Interviewer: The target is an NTF2 domain-containing protein from Microbotryomycetes.

Target sequence: MWFATRFDMAATLSSVEQLVVNATKQAEIFVEAFYAAQDSSIAERAAKVQPLYSPAARITWNGNPIPYNDLPAFLERMPKSLHEVQAFDCHPISGSATGAPPSLVLSVSGQVTHGDNGPPSTGTIHARDFDFLPRVFSQSLILVHDPTAPPIGAPENGAPGSGSQYRISADSFRFC

Starting nanobody: EVQLVESGGGLVQAGGSLRLSCVASGITLENDFLAWYRQPPGNERDWVATIYGDNTYYADSVKGRFTVSRDNAKNTLYLQMNSLEPEDTATYYCWDMDAGIWGQGTLVTVSS

Here is the predicted structure of the unmutated complex.
Amino acid sequence: MWFATRFDMAATLSSVEQLVVNATKQAEIFVEAFYAAQDSSIAERAAKVQPLYSPAARITWNGNPIPYNDLPAFLERMPKSLHEVQAFDCHPISGSATGAPPSLVLSVSGQVTHGDNGPPSTGTIHARDFDFLPRVFSQSLILVHDPTAPPIGAPENGAPGSGSQYRISADSFRFC
Amino acid sequence: EVQLVESGGGLVQAGGSLRLSCVASGITLENDFLAWYRQPPGNERDWVATIYGDNTYYADSVKGRFTVSRDNAKNTLYLQMNSLEPEDTATYYCWDMDAGIWGQGTLVTVSS
């Protein structure tokens, strides 16, 4: 009986550990794709970013709510951005069903530079000519796995299912 | 409700001056990254000037003619525009990056 009990617990822990490892890999893929979408051209940004959110997502920008259906208009009005992710922490949320990918809490921090989409009419463009210094940001995300969602961030020649099926259910962005 | 309201636009002769105001309600401007943009008729929105802390910055096309400032007691952002030229004709918008909001704009028309 000892072998069976210990073996069963070890197999259970290994299965949970494998789900967390896989979810963490998908979160890394998601974060890379997310900031690439955020930093895309103004013309494409809204269409690339909004599908990364669940329609029920709760979104805040420096404490100000942005309804999901207003997110495209918000993004269309924002200047072009360039994010540099400097730290990323990913934690599974307790209560995820056994055998299913867990929901995740992500903490992202780094620097972001915002700028106009167009250059000045003269001269070489520098970040300090427009938006000034990069600003430190933090962003907290809750990601929920959606098995019906198209994979995000699949490698160009990656195997089927190599992307991420996580979507944002909560987002809090702040300048620090 | 949080909003920014621009005012002070209008018709002015070339070489003239205008002062634009952007009054904030529901938020405090004091420590925010604030900018003026303009949209010429039929064109994209262009950056004009920024104020953040004690620093001010200007697009090359307006350096020496325009001055951005903030009055924290009035919760108001200003743009002083001097030596106006016809190419300065545009709708002018204030922007608060921290709040993520734009004003509705004020039209400036500079006649030759």
């Amino acid at each position: 009986m000892w072998f069976a009990t210990r073996f069963d617990m070890a197999a259970t822990l290994s299965s949970v550990e494998q789900l967390v490892v896989n979810a963490t890999k998908q979160a890394e893929i998601f974060v890379e794709a997310f900031y690439a979408a955020q930093d895309s051209s103004i013309a494409e940004r809204a269409a690339k970013v909004q599908p990364l959110y669940s329609p029920a997502a709760r979104i805040t920008w420096n404490g100000n709510p942005i309804p999901y259906n207003d997110l495209p208009a918000f993004l269309e009005r924002m200047p072009k951005s360039l994010h540099e992710v400097q730290a990323f922490d990913c934690h599974p949320i307790s209560g995820s069903a056994t055998g299913a990918p867990p929901s995740l809490v992500l903490s992202v921090s780094g620097q972001v530079t915002h700028g106009d989409n167009g250059p000045p009419s003269t001269g070489t463009i520098h970040a300090r000519d427009f938006d000034f210094l990069p600003r430190v940001f933090s962003q907290s995300l809750i990601l929920v796995h959606d098995p019906t969602a198209p994979p995000i961030g699949a490698p160009e020649n990656g195997a089927p299912g190599s992307g991420s099926q996580y979507r944002i259910s909560a987002d809090s962005f702040r300048f620090c | 409700e949080v909003q920014l309201v621009e005012s002070g636009g209008g018709l002015v002769q070339a070489g003239g001056s205008l002062r634009l105001s952007c009054v904030a309600s529901g938020i405090t401007l004091e420590n925010d990254f604030l900018a003026w943009y303009r949209q010429p008729p039929g064109n994209e929105r262009d950056w004009v000037a920024t104020i953040y802390g004690d620093n001010t910055y200007y697009a090359d096309s307006v350096k020496g003619r325009f001055t951005v400032s903030r009055d924290n007691a009035k919760n108001t952002l200003y743009l002083q525009m001097n030596s106006l030229e016809p190419e300065d004709t545009a709708t002018y918008y204030c922007w608060d990056m921290d709040a993520g909001i734009w004003g509705q704009g004020t039209l400036v028309t500079v006649s030759s």

All structures and binding changes here are computed predictions, not measurements.

Is the Y57R/G100A design a stronger or weaker binder than the starting nanobody?

Designer: Stronger, by prediction, so it becomes the working design. In CDR2, Arg57 lies against target Phe132 as the tyrosine did. In CDR3, Ala100 rests on target Phe74, which glycine only grazed. The added methyl plausibly suits that aromatic surface, but the pose shifts, and neither mutation can be credited alone.

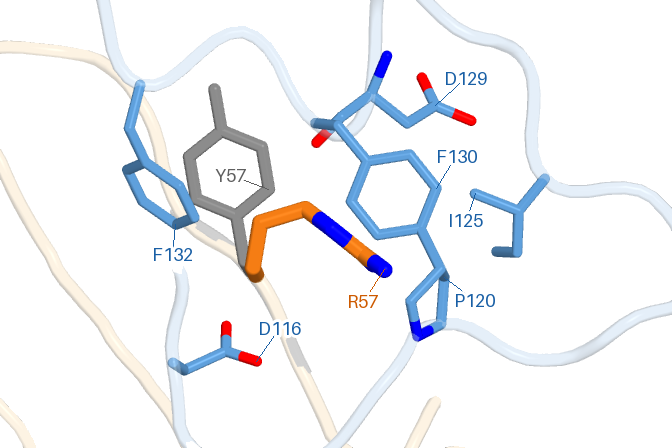
Y57R near target Asp116, Asp129 and Phe132, with the old binder overlaid on the new pose, the old side chain gray, the new orange and target residues blue. Dashes in these pictures mark polar contacts in a single prediction; some don't hold up in repeat predictions, and the text doesn't count them.

Interviewer: True or false: the N55I design binds less tightly than the working design.

Designer: False; it is predicted to bind more tightly, and N55I is kept. Asn55 in CDR2 hardly reached target Asp131, whereas isoleucine fits against both Asp131 and Phe132. A hydrophobic side chain probably covers that ring better than a polar amide.

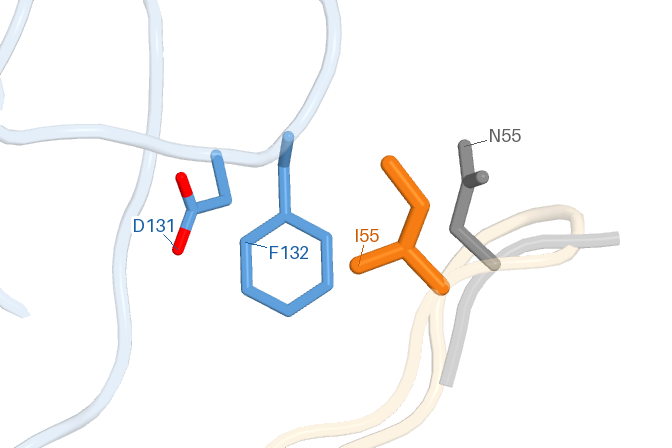
N55I beside target Asp131 and Phe132.

Interviewer: Does N31F/I55N improve recognition of the target?

Designer: No, predicted recognition worsens, so the working design stands. CDR1 position 31 only brushes target Arg135 with either side chain. Restoring Asn55 loosens the packing against target Asp131 and Phe132, the likelier cause.

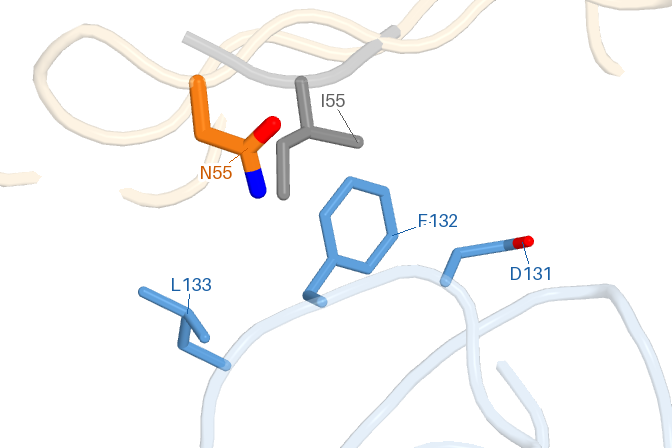
I55N beside target Asp131, Phe132 and Leu133.

Interviewer: Does R57W/D98Q give the target a stronger partner?

Designer: No, a far weaker one is predicted, and both mutations are dropped. In the working design, Arg57 forms a salt bridge with target Asp131, and Asp98 in CDR3 forms one with target Arg135. Neutral replacements cannot supply those charges, but this design has no reliable pose, so its contacts are unknown.

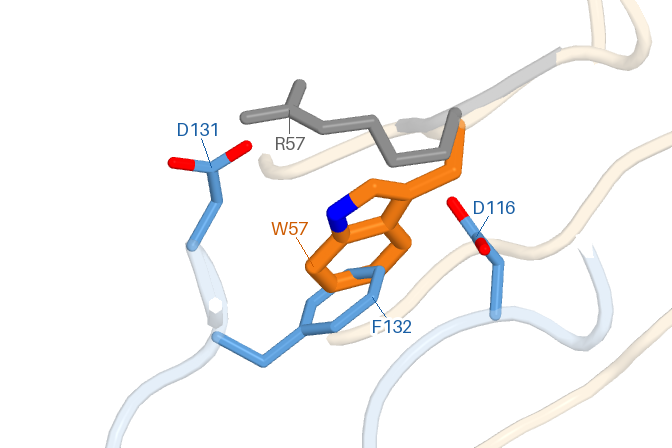
R57W overlaid on the earlier design's pose, near target Asp116, Asp131 and Phe132.

Interviewer: With T50M/M97N in the binder, would the complex be more or less stable?

Designer: Less stable, as modelled, so neither is kept. Thr50 in CDR2 touched target Phe132, while Met50 finds no lasting contact. Met97 in CDR3 nestled among target Met78, Pro79, His114 and Phe175; the shorter Asn97 retains only His114, adding a hydrogen bond there. The pose shifts, and lost packing at either position could be responsible.

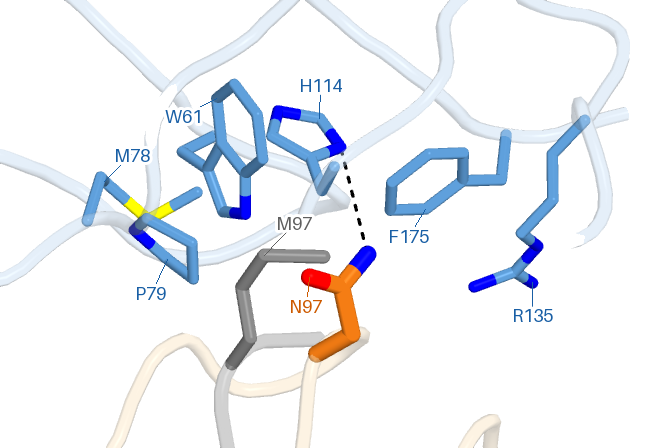
M97N among target Met78, Pro79, His114 and Phe175.

Interviewer: Is D98T/A99S stronger or weaker than the working design?

Designer: Much weaker in the prediction, and it is set aside. Thr98 keeps backbone hydrogen bonds to target Trp61 and Asn62 and adds one to Asn64, but loses the Arg135 salt bridge and Phe175 packing. Next door, Ser99 loses alanine's backbone bond to target Asn64. The missing charge is a plausible cause, though not an isolated one.

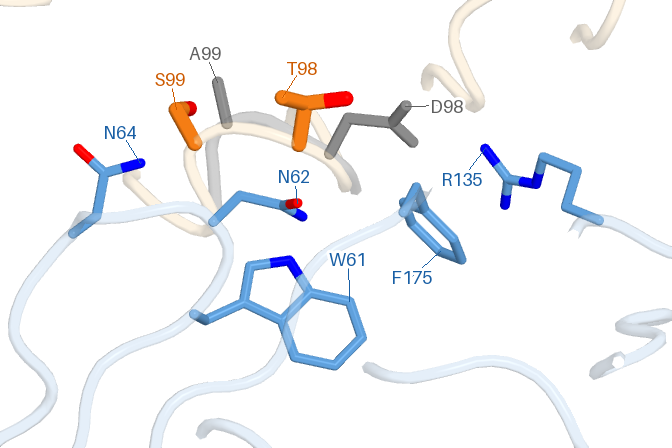
D98T/A99S near target Trp61, Asn62, Asn64 and Arg135.

Interviewer: True or false: I55N/A99G binds less tightly than the working design.

Designer: True, its computed binding is weaker, so Ile55 and Ala99 stay. Gly99 preserves the backbone bond to target Asn64, while Asn55 keeps target Phe132 but loses Asp131. That fits the earlier preference for isoleucine, although glycine could also make CDR3 floppier.

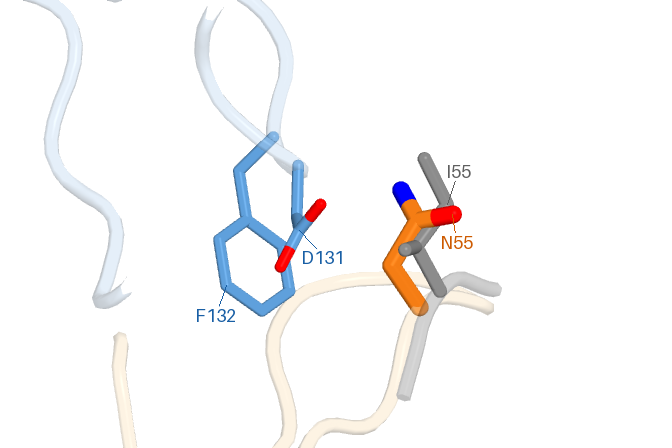
I55N beside target Asp131 and Phe132.

Interviewer: Does D98Y alone improve recognition?

Designer: No, predicted recognition worsens sharply, and Asp98 stays. No dependable pose emerges for tyrosine. Aspartate paired with target Arg135 while its backbone bonded to Trp61 and Asn62, so a bulky, neutral ring presumably sacrifices the charge pairing and may crowd the site.

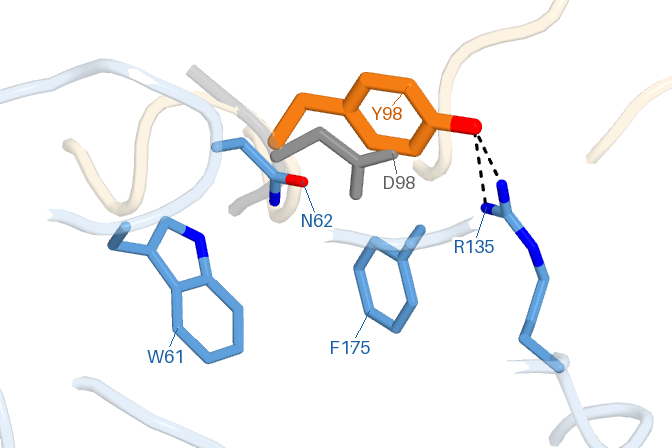
D98Y near target Trp61, Asn62, Arg135 and Phe175.

Interviewer: Would I55M/R57H give the target a stronger partner?

Designer: No, a much weaker one by prediction, so it is discarded. Met55 meets target Leu133 instead of Asp131 and Phe132. His57 only skims the target, losing arginine's packing and its salt bridge with Asp131, perhaps because histidine is shorter and mostly neutral. Binder Tyr52 also loses its hydrogen bond to target Arg135.

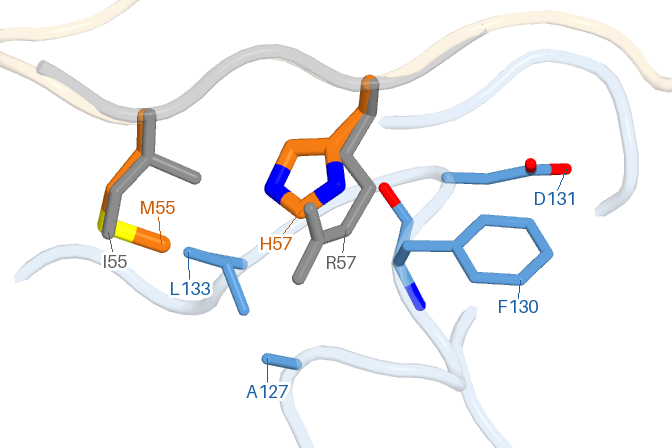
I55M/R57H near target Phe130, Asp131 and Leu133, with the old binder overlaid on the new pose.

Interviewer: If F33L goes in, is the complex more or less stable?

Designer: More stable, as computed, and Leu33 joins the working design. In CDR1, Phe33 lay against target Pro79, His114 and Phe132; leucine meets Phe132 and Arg135. The pose shifts, bringing binder Ala35 and Tyr37 onto target Phe132 and separating binder Arg45 from the similarly charged target Arg77, although Tyr37 loses a hydrogen bond. The smaller side chain may allow better seating overall.

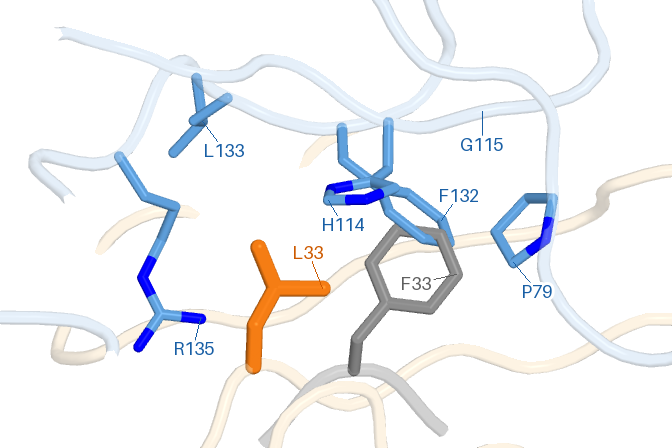
F33L among target Pro79, His114, Phe132 and Arg135.

Interviewer: Does M97V make a stronger or weaker binder?

Designer: Far weaker, the prediction says, so it is dropped. Met97 now touches target Trp61, Met78, Pro79, His114, Phe132 and Phe175. In a shifted pose, valine packs only against Met78, with a backbone bond to Trp61. It is probably too short to span this pocket.

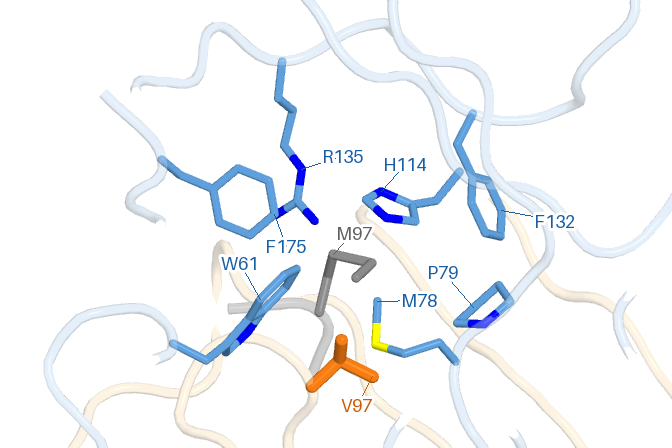
M97V among target Trp61, Met78, His114 and Phe175.

Interviewer: True or false: Y52W/M97N binds less tightly than the working design.

Designer: True, weaker binding is expected, and neither mutation carries forward. Trp52 in CDR2 still lies against target Leu133 and Arg135 but lacks tyrosine's hydrogen bond to Arg135. Asn97 keeps only target His114 and Phe132 from methionine's contacts. Either loss could matter.

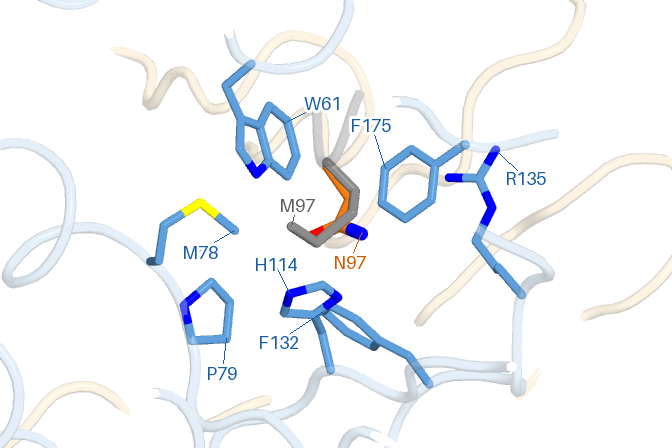
M97N among target Met78, His114, Phe132 and Phe175.

Interviewer: Does M97Y confer better recognition?

Designer: No, modelled recognition is far worse, so the working design is unchanged. Tyr97 contacts target Pro79, His114 and Phe175 and gains hydrogen bonds, but gives up Met78 and Phe132. Binder Ala35 and Trp95 also leave target Phe132, and binder Tyr52 loses its bond to target Arg135. The rigid ring may fit at its neighbours' expense.

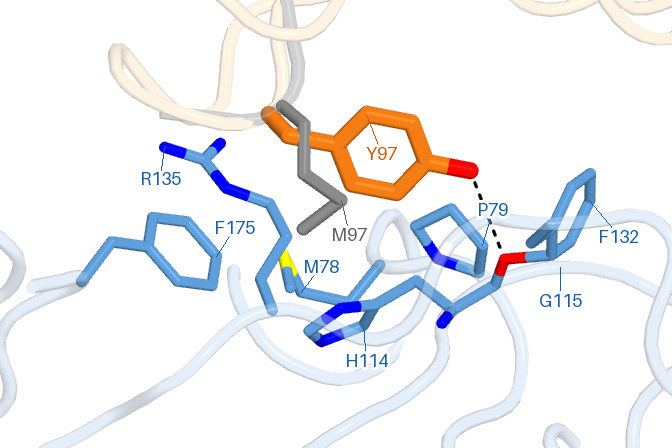
M97Y among target Pro79, His114, Phe132 and Phe175.

Interviewer: Does the target get a stronger partner with L29I/M97E?

Designer: Yes, a stronger one is predicted, and both mutations are kept. CDR1 position 29 has no consistent target contact before or after. Glu97 packs less widely than methionine, retaining target His114 and Phe175, but adds a salt bridge with Arg135. The pose shifts, and binder Tyr37 and Trp47 bond to the backbone of target Asp116 while some Phe132 packing is lost. Glutamate's reach and charge probably help, though its effect is not isolated.

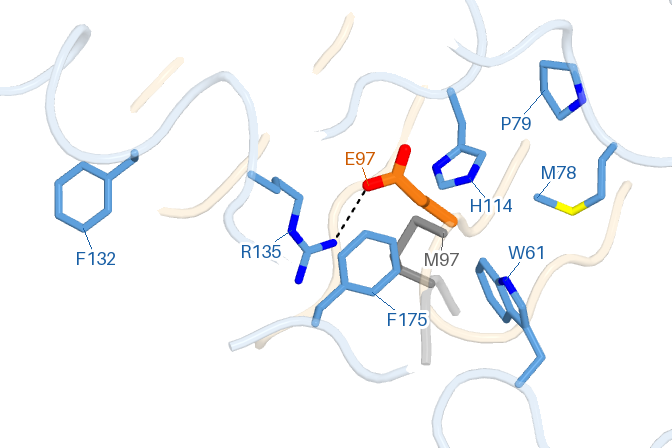
M97E among target His114, Arg135 and Phe175.

Interviewer: Would L33F/Y52I make the complex more or less stable?

Designer: Less stable, by prediction, so both are rejected. Phe33 keeps target Arg135 and adds Leu133. Ile52, however, scarcely reaches target Arg135, where tyrosine covered Phe132, Leu133 and Arg135. The framework hydrogen bonds to target Asp116 disappear too. Losing tyrosine's broad ring may hurt, as may undoing F33L.

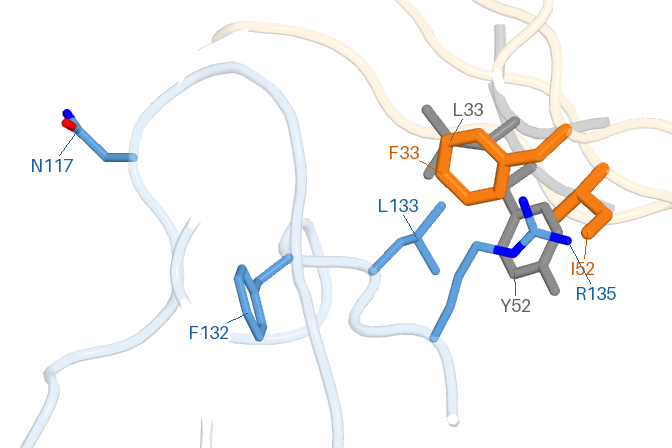
L33F/Y52I near target Asn117, Phe132, Leu133 and Arg135.

Interviewer: Which design is best overall?

Designer: The one carrying L29I/F33L/N55I/Y57R/M97E/G100A, predicted to bind far better than the start, with a confidently modelled interface.

Its sequence: EVQLVESGGGLVQAGGSLRLSCVASGITIENDLLAWYRQPPGNERDWVATIYGDITRYADSVKGRFTVSRDNAKNTLYLQMNSLEPEDTATYYCWDEDAAIWGQGTLVTVSS

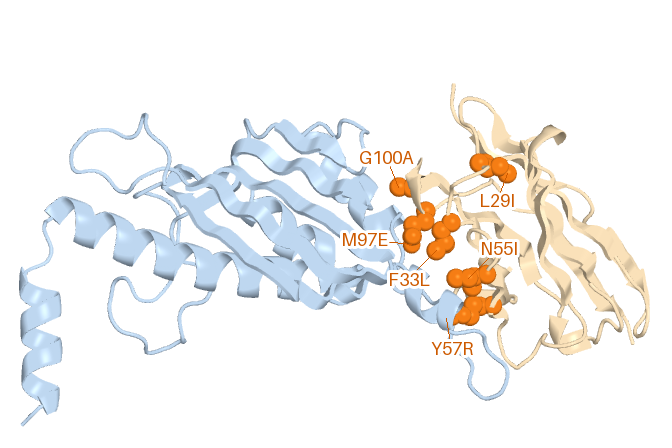
The final complex, with the target pale blue, the binder pale orange and side chains that differ from the start as orange spheres.

Interviewer: What does this target want from a binder?

Designer: The predictions favor acidic CDR3 residues, Glu97 and Asp98, paired with target Arg135. Position 97 seems to need a long, flexible side chain reaching target His114 and Phe175, which methionine also provides. Nearby, binder Trp95 covers target Met78 and Pro79, and the binder's small Ala100 meets target Trp61 and Phe74.

Around target Phe132, Leu133 and Arg135, they favor aliphatic Leu33 and Ile55 with aromatic Tyr52 on the binder. Binder Tyr37, Trp47, Thr50 and Arg57 supply hydrogen bonds to the target loop from Asp116 to Gly118.

They disfavor valine or tyrosine at 97, tyrosine at 98, asparagine at 55 and phenylalanine at 33. Asparagine at 97, other neutral residues at 98, and replacements for Tyr52 or Arg57 also look unfavorable, though that evidence comes only from paired mutations.